# A nanobody against the helices and short strand of FagA

A tyrosine stood at the center of the modelled site on the bacterial protein FagA, projecting from a helix where the nanobody's CDR1 and CDR3 converged. CDR2 covered the neighboring helical surface and, with part of the framework, ran alongside a short target strand.

Target sequence: MSFEAHDPQALDHWYWLGTQIRCALDPDEPRLLDQYLGEARYLAGWEGVAAWPLFEKAYNLLLDTGRDPILPWHWRSLCLDYAYRPLCELQRLTTNGSQRRRLRQLSVRMARQDLAPSMSFDHPQQGNQDD

Starting nanobody: QVQLQESGGGLVQAGGSLRLSCAASRSTGILLSMNWYRQPPGMQRELVATILFLGVTAYADSVKGRFTISRDRARNTVYLQMNSLKPEDTGVYYCNAKYLYDDRPRPVHYWGQGTQVTVSS

Modelled complex:
């Protein structure tokens, strides 16, 4: 059951949390990551809100933050570890081939953070797969 | 706590094949990847093959085309099929599993005890 009245400021607040994370405005407060992902799950339950774009945005924000060499390492490493959570949410949402192909691309991008350059992926995306 | 048990190692002539298995105990966490590492004599442990939770696989250049990682979800087991073995493949092979838990901020790694692979000329 969706809410009868959506809080129109909830999405704006979620974007503001994203900004705090992406810019490392409070890098000693790991609970921001739990709050950010919890609010994404809350918003994804609303009628009229597409869950996939929310979790893909959260994934990209966390990965981009973790890859930003200007930011403190302890914040970066935590964001990289947290990026697995929205990735798992996207797996739960996968229902078609286009989503599966996109999810695979996101998974490989994450894995490249951990793997040595001498590692090669064996299961490349076929270029002519469509929805 | 996840426990990993490797098996299938042994002595084999160059050009031969072996199949390693790694059985994982049950866990409440989400399995992110299963990995095979090896430690050659006198060298550091190196990643050989990985299989991600979505089934994507990756291999070290030195083994690509000869080794195949696979997973049997029903048995909670990962395999490493090693073909066209060379003396430089000799070493202790370790299974590694990476898990995500809701109550922990970071993924957790588990290691097996290792199984010896020796490839003779």
């Amino acid at each position: 059951m969706s809410f009868e009245a959506h809080d129109p400021q909830a999405l704006d607040h979620w974007y503001w949390l994203g900004t705090q994370i992406r810019c490392a405005l409070d890098p000693d407060e790991p609970r921001l990551l739990d709050q950010y992902l919890g609010e994404a799950r809350y918003l994804a339950g609303w009628e009229g809100v597409a869950a996939w774009p929310l979790f893909e945005k959260a994934y990209n924000l966390l990965l981009d933050t973790g890859r930003d060499p200007i930011l403190p390492w302890h914040w970066r490493s935590l964001c990289l570890d947290y990026a697995y959570r929205p990735l798992c949410e996207l797996q739960r949402l996968t229902t078609n081939g286009s989503q599966r192909r996109r999810l695979r691309q996101l998974s490989v991008r994450m894995a490249r953070q951990d793997l040595a350059p001498s590692m090669s992926f064996d299961h490349p995306q076929q270029g002519n797969q469509d929805d | 706590q996840v426990q990993l048990q490797e098996s299938g190692g042994g002595l084999v002539q160059a050009g031969g094949s072996l199949r390693l298995s790694c059985a994982a105990s049950r866990s409440t966490g989400i399995l992110l990847s299963m990995n095979w590492y090896r430690q050659p004599p006198g060298m550091q442990r190196e990643l050989v093959a990985t299989i991600l939770f979505l089934g994507v696989t990756a291999y070290a250049d030195s083994v690509k085309g000869r080794f195949t990682i696979s997973r049997d979800r029903a048995r909670n087991t990962v395999y490493l099929q090693m073909n066209s073995l060379k003396p430089e493949d000799t070493g202790v092979y370790y299974c590694n599993a990476k898990y995500l838990y809701d109550d922990r901020p970071r993924p957790v790694h588990y290691w097996g005890q290792g199984t010896q692979v020796t490839v003779s000329s």

All structures and outcomes described here were computed, and none was measured in an experiment. Residues are numbered sequentially along each chain, without an antibody numbering scheme. Each candidate was made from the best design so far, the incumbent, and compared with it.

## CDR2 beside the target strand

Y59F, in CDR2, made no appreciable difference to the prediction. The binder's Tyr59 had formed a backbone hydrogen bond with target Ser120 and rested against target Asp122, and phenylalanine did both. The hydroxyl therefore seemed dispensable, as one might expect when the hydrogen bond belongs to the main chain. The starting design remained the incumbent.

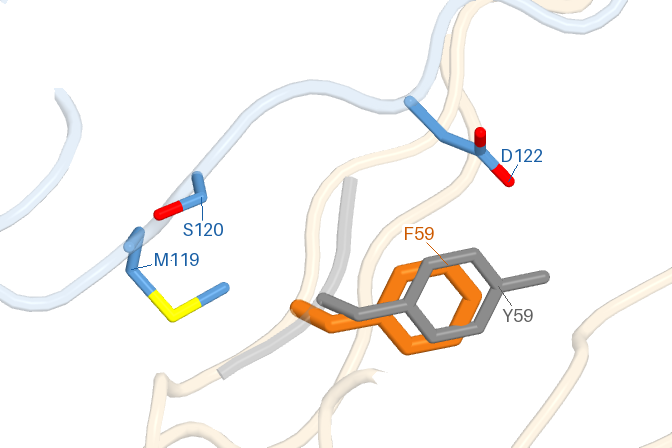
Y59F beside target Met119, Ser120 and Asp122, with the old side chain in gray, the new one in orange and target residues in blue. Dashes in these pictures mark polar contacts in a single prediction; the description keeps to bonds found in a majority of the models.

V56A, in the same loop, gave a predicted loss and was dropped. Valine had reached target Arg104, Val108 and Phe121, spanning helix and strand, whereas alanine kept only Phe121. The binder's Leu52 picked up contacts with target Val108 and Phe121, but apparently could not replace a branched side chain at that junction.

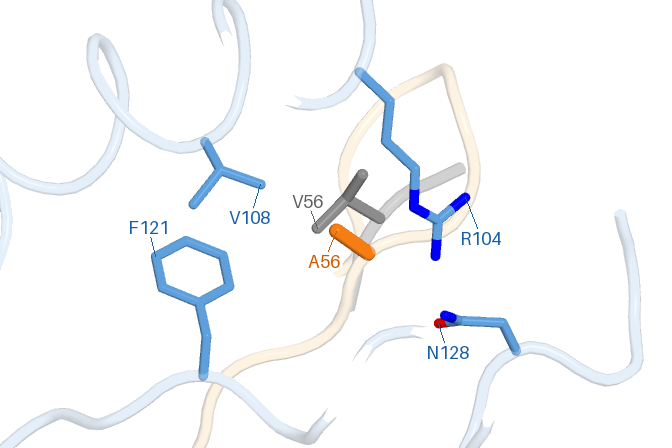
V56A with target Arg104, Val108 and Phe121.

## CDR3 along the tyrosine-bearing helix

The calculation strongly disfavored P107D, in CDR3. Proline had lain against target Asp81 and Tyr84; with aspartate, the nanobody could not be placed reliably, so there were no new contacts to read. Repulsion between the added carboxylate and target Asp81 was a plausible cause. The incumbent was unchanged.

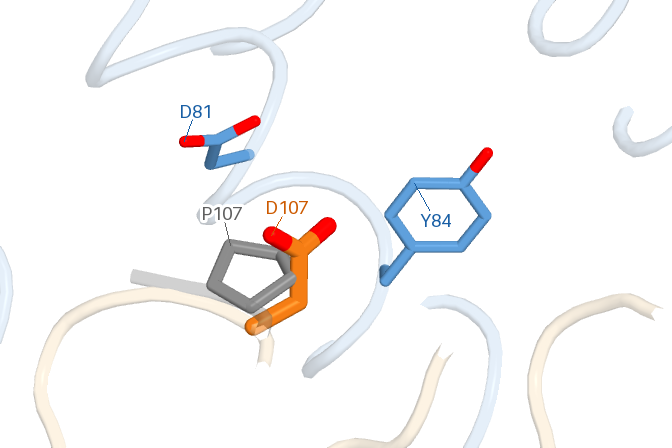
P107D with target Asp81 and Tyr84.

Next door, R106Y was expected to hurt and was not kept. Arginine had hydrogen-bonded to the backbone and side chain of target Ser77, leaned on Leu78 and formed a salt bridge with Asp81. Tyrosine retained only the contact with target Leu78. Its ring offered nonpolar surface, but this patch probably needed the charge and hydrogen-bond donors of a guanidinium group.

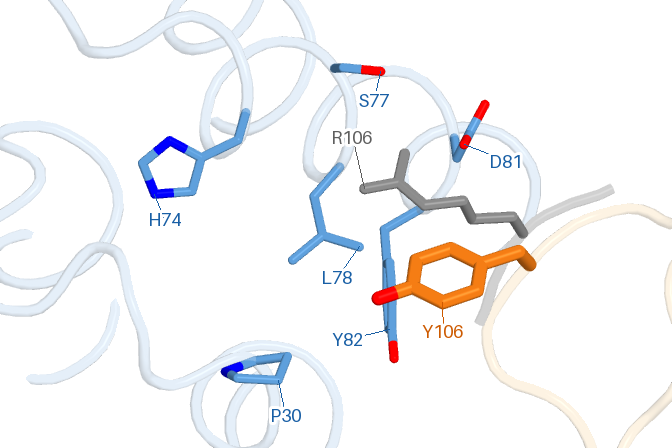
R106Y among target Ser77, Leu78, Asp81 and Tyr82.

L100V, also in CDR3, brought a predicted loss. Leucine had sat against target Tyr84 and Arg85, while the shorter valine only grazed these and Cys88. The backbone of binder Tyr101 also lost its hydrogen bond to target Arg85, although binder Asp102 gained a salt bridge to target Arg41. Reach seemed to matter as well as hydrophobicity, and leucine stayed.

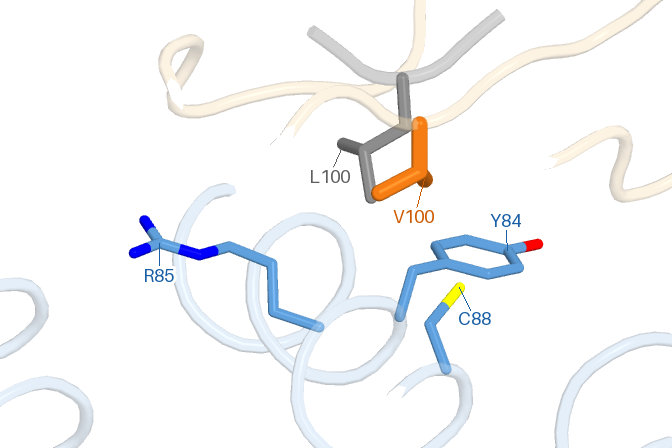
L100V facing target Tyr84, Arg85 and Cys88.

With D102W, farther along CDR3, the prediction was essentially level. Aspartate had scarcely reached target Arg85; tryptophan lay against Arg85 and Cys88 and made a backbone hydrogen bond to that arginine. The added contacts did not explain the lack of improvement, and the substitution was not carried forward.

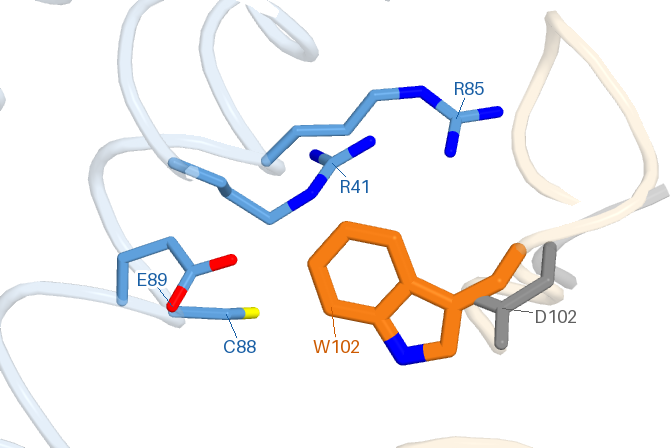
D102W near target Arg41, Arg85, Cys88 and Glu89.

## The helix–strand junction and the helical face

A58M, in CDR2, was disfavored by the calculation and set aside. Alanine had fitted against target Phe121, but methionine met target Arg112 instead. Binder Val56 lost Phe121 too, binder Thr57 lost its backbone pairing with target Asp122, and binder Ile30 left target Cys88. The longer side chain probably kept CDR2 from lying close to the strand.

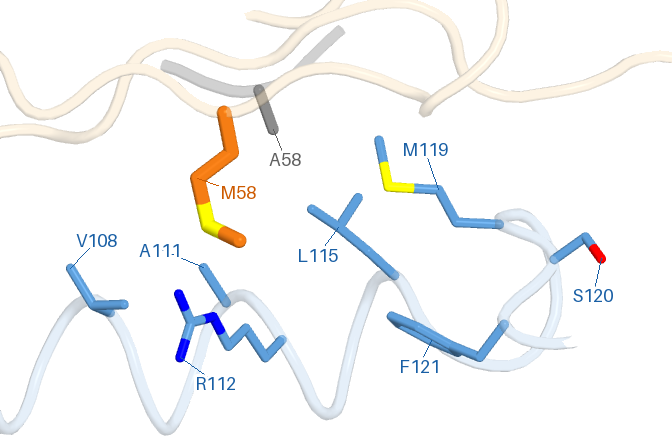
A58M with target Ala111, Arg112, Leu115 and Phe121.

Combining L32T in CDR1 with K98G in CDR3 produced a large predicted loss, and neither was kept. Both original residues had touched target Tyr84, and the lysine had also hydrogen-bonded to it and paired with target Asp114. No dependable binding geometry emerged. Stripping side-chain surface from around the tyrosine may have been responsible, though this candidate could not apportion the damage.

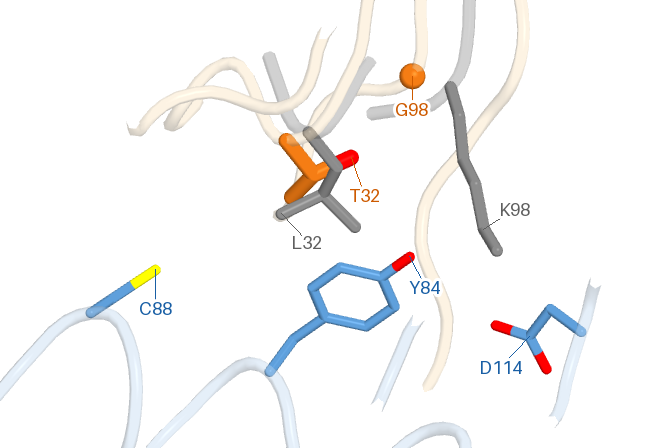
L32T and K98G around target Tyr84, Cys88 and Asp114.

Back in CDR2, A58I was expected to hurt. The nanobody shifted, and isoleucine met target Ala111, Asp114 and Leu115 in place of Phe121. As with methionine, binder Val56 lost target Phe121 and binder Thr57 lost its backbone pairing; framework Leu47 also left target Met119. Such similar disruption from differently shaped side chains suggested a shortage of room, and alanine was retained.

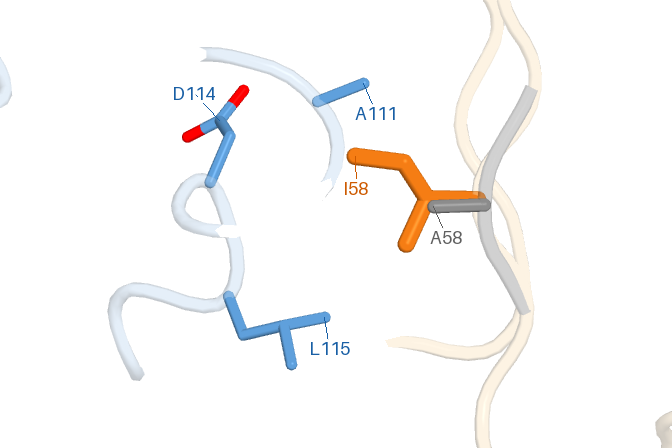
A58I with target Ala111, Asp114 and Leu115, the old binder superposed on the new pose.

The CDR2 pair F53P and T57G came out as a predicted loss and was discarded. Phenylalanine had covered target Leu87 and Gln91, but proline merely brushed Gln91. Glycine held no consistent contact where threonine had paired with target Asp122, and the nanobody moved on the surface. Proline restricts a backbone and glycine loosens it, so either could have altered the loop, in addition to the loss of the aromatic ring.

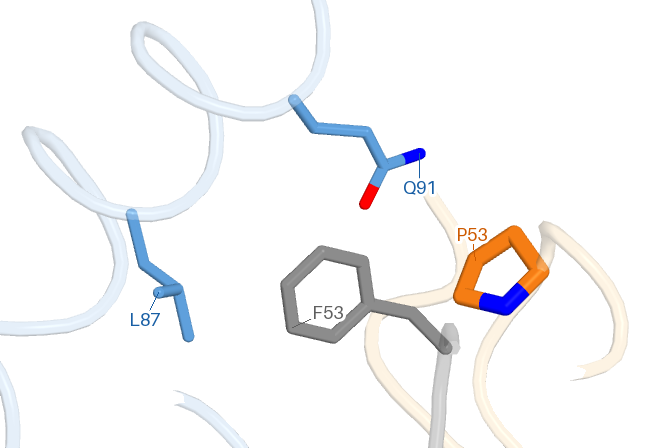
F53P with target Leu87 and Gln91.

Together, L100D and R106Y in CDR3 were heavily disfavored, leaving the incumbent in place. The original leucine had engaged target Tyr84 and Arg85, and the arginine target Ser77, Leu78 and Asp81, but this candidate yielded no trustworthy complex. Because R106Y alone had cost less, the aspartate probably added to the harm. Even beside target Arg85, binder position 100 seemed to need nonpolar bulk more than an opposite charge.

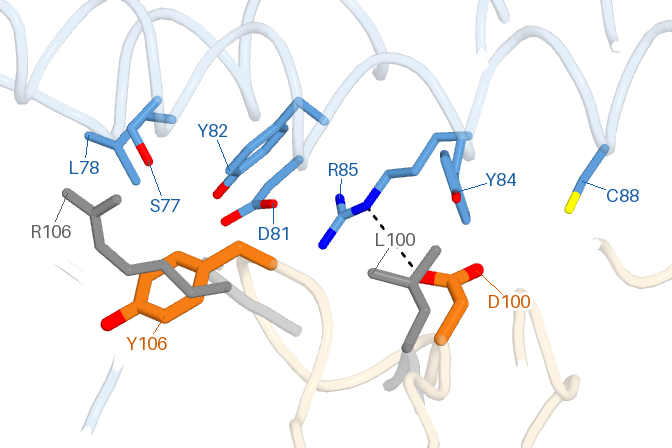
L100D and R106Y along target Ser77, Leu78, Asp81, Tyr84 and Arg85.

L32V, in CDR1, registered a predicted loss and was not adopted. Valine still touched target Tyr84, as leucine had, and the small rearrangements elsewhere offered no clear explanation. Leucine may simply have fitted the ring better.

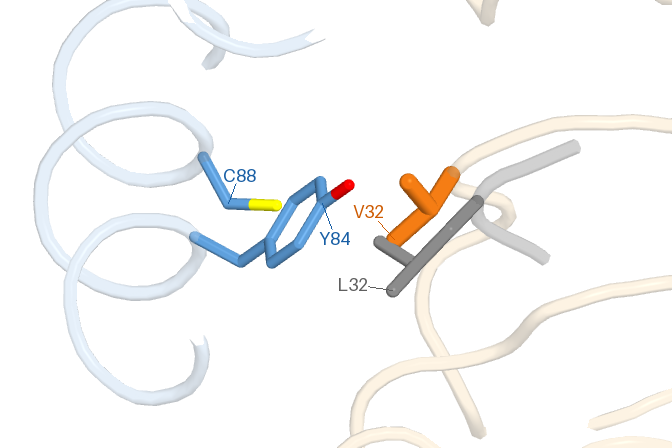
L32V beside target Tyr84 and Cys88.

## The target's aspartates

T57R with Y59R, both in CDR2, gave a predicted gain and became the incumbent. The backbone pairings with target Asp122 and Ser120 survived. Binder Arg57 now also rested against Asp122, and binder Arg59 formed a salt bridge with it. Elsewhere, binder Pro105 gained a backbone hydrogen bond to target Arg85, while binder Lys64 lost its strand contacts and binder Lys98 its salt bridge to target Asp114. Positive charge beside an acidic loop was the likely benefit, but neither substitution could be credited alone.

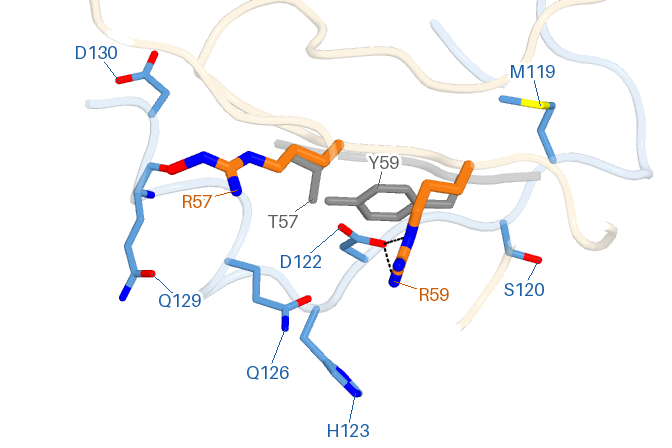
T57R and Y59R near target Ser120, Asp122, Gln129 and Asp130.

On that background, P107T in CDR3 was favored by the calculation and carried forward. Threonine preserved proline's contacts with target Asp81 and Tyr84 and hydrogen-bonded to Asp81 through both backbone and side chain, although binder Pro105 lost its recent bond to target Arg85. Proline has no amide hydrogen to donate, whereas threonine offers that and a hydroxyl. Aspartate had also freed the amide here, so the advantage seemed to depend on presenting an uncharged donor to the target's carboxylate.

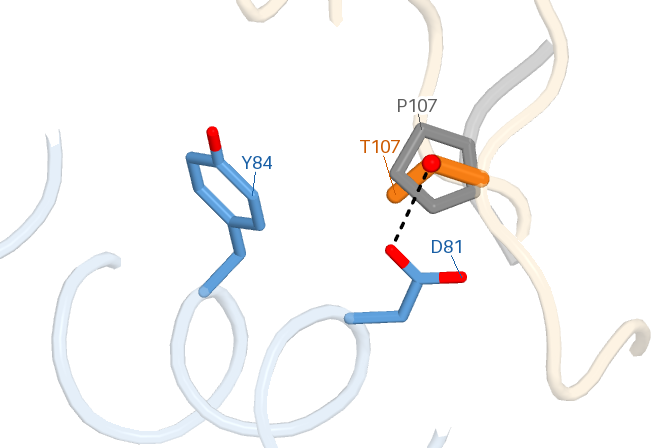
P107T with target Asp81 and Tyr84.

## CDR2 against the helices

L54A, in CDR2, was expected to help and joined the incumbent. Leucine had contacted target Gln91 and Leu103; alanine contacted target Leu103 and Arg104, and the binder's neighboring Phe53 now reached Leu103 as well. Trimming the side chain may have let that ring settle more closely against the helices.

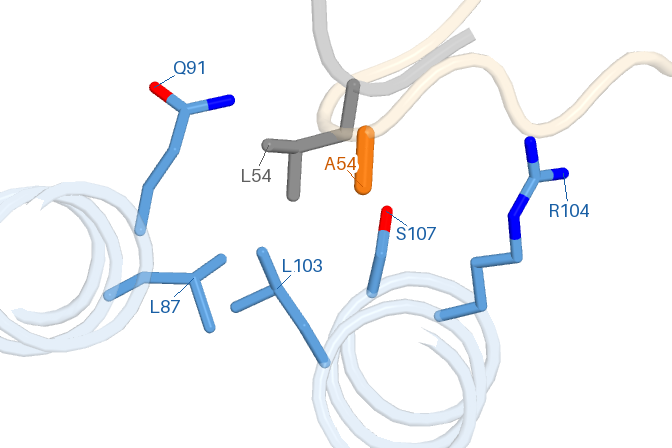
L54A among target Leu87, Gln91, Leu103, Arg104 and Ser107.

T50E with V56S, both in CDR2, led to a severe predicted loss and was rejected. In the incumbent, Thr50 only skimmed target Met119, while Val56 still bridged target Arg104, Val108 and Phe121. The candidate had no reliably defined position on FagA. Serine presumably gave up nonpolar contact, as alanine had, and glutamate may have put charge against a hydrophobic surface, but their effects were not separated.

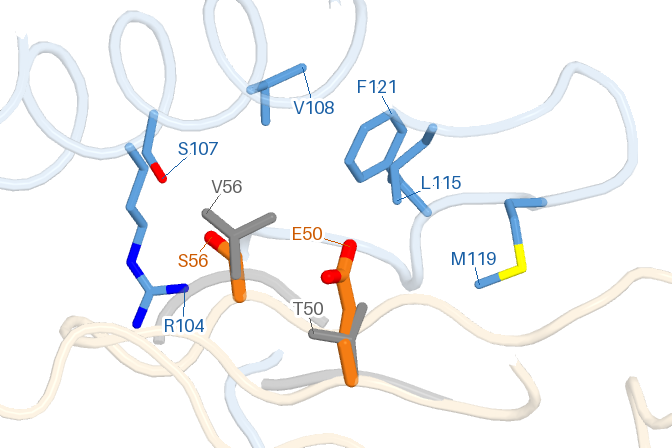
T50E and V56S with target Arg104, Val108, Leu115, Met119 and Phe121, the variant superposed on the earlier design's pose.

## The whole interface

The best design carried L54A, T57R, Y59R and P107T. It represented a large predicted gain over the start, and its interface was modelled with confidence. In that model, binder Arg57 also formed a salt bridge with target Asp131, which framework Arg73 contacted too.

Final nanobody: QVQLQESGGGLVQAGGSLRLSCAASRSTGILLSMNWYRQPPGMQRELVATILFAGVRARADSVKGRFTISRDRARNTVYLQMNSLKPEDTGVYYCNAKYLYDDRPRTVHYWGQGTQVTVSS

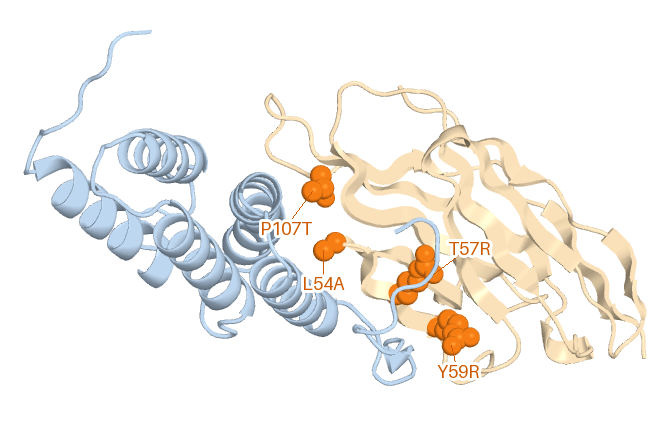
The final complex, with FagA in pale blue, the nanobody in pale orange and the side chains that differ from the start as orange spheres.

Around target Tyr84, the predictions favored keeping the binder's Leu32 and Leu100 at full length, alongside Lys98, which was changed only in a pair. At target Asp81, they favored a cation at binder position 106 and a small, neutral hydrogen-bond donor at 107. In CDR2 they preferred branched, nonpolar Val56 and small side chains at 54 and 58. On the evidence of paired substitutions, they also supported the binder's aromatic Phe53 and arginines at 57 and 59, facing target Asp122 with the backbone pairing intact.

The binder changes to avoid, by these predictions, were bulk at 58, shorter side chains at 32, 56 or 100, tyrosine at 106, and aspartate at 107. Acidic residues at 50 or 100, proline at 53, and glycine at 57 or 98 were also suspect, though each was disfavored only in combination with another substitution.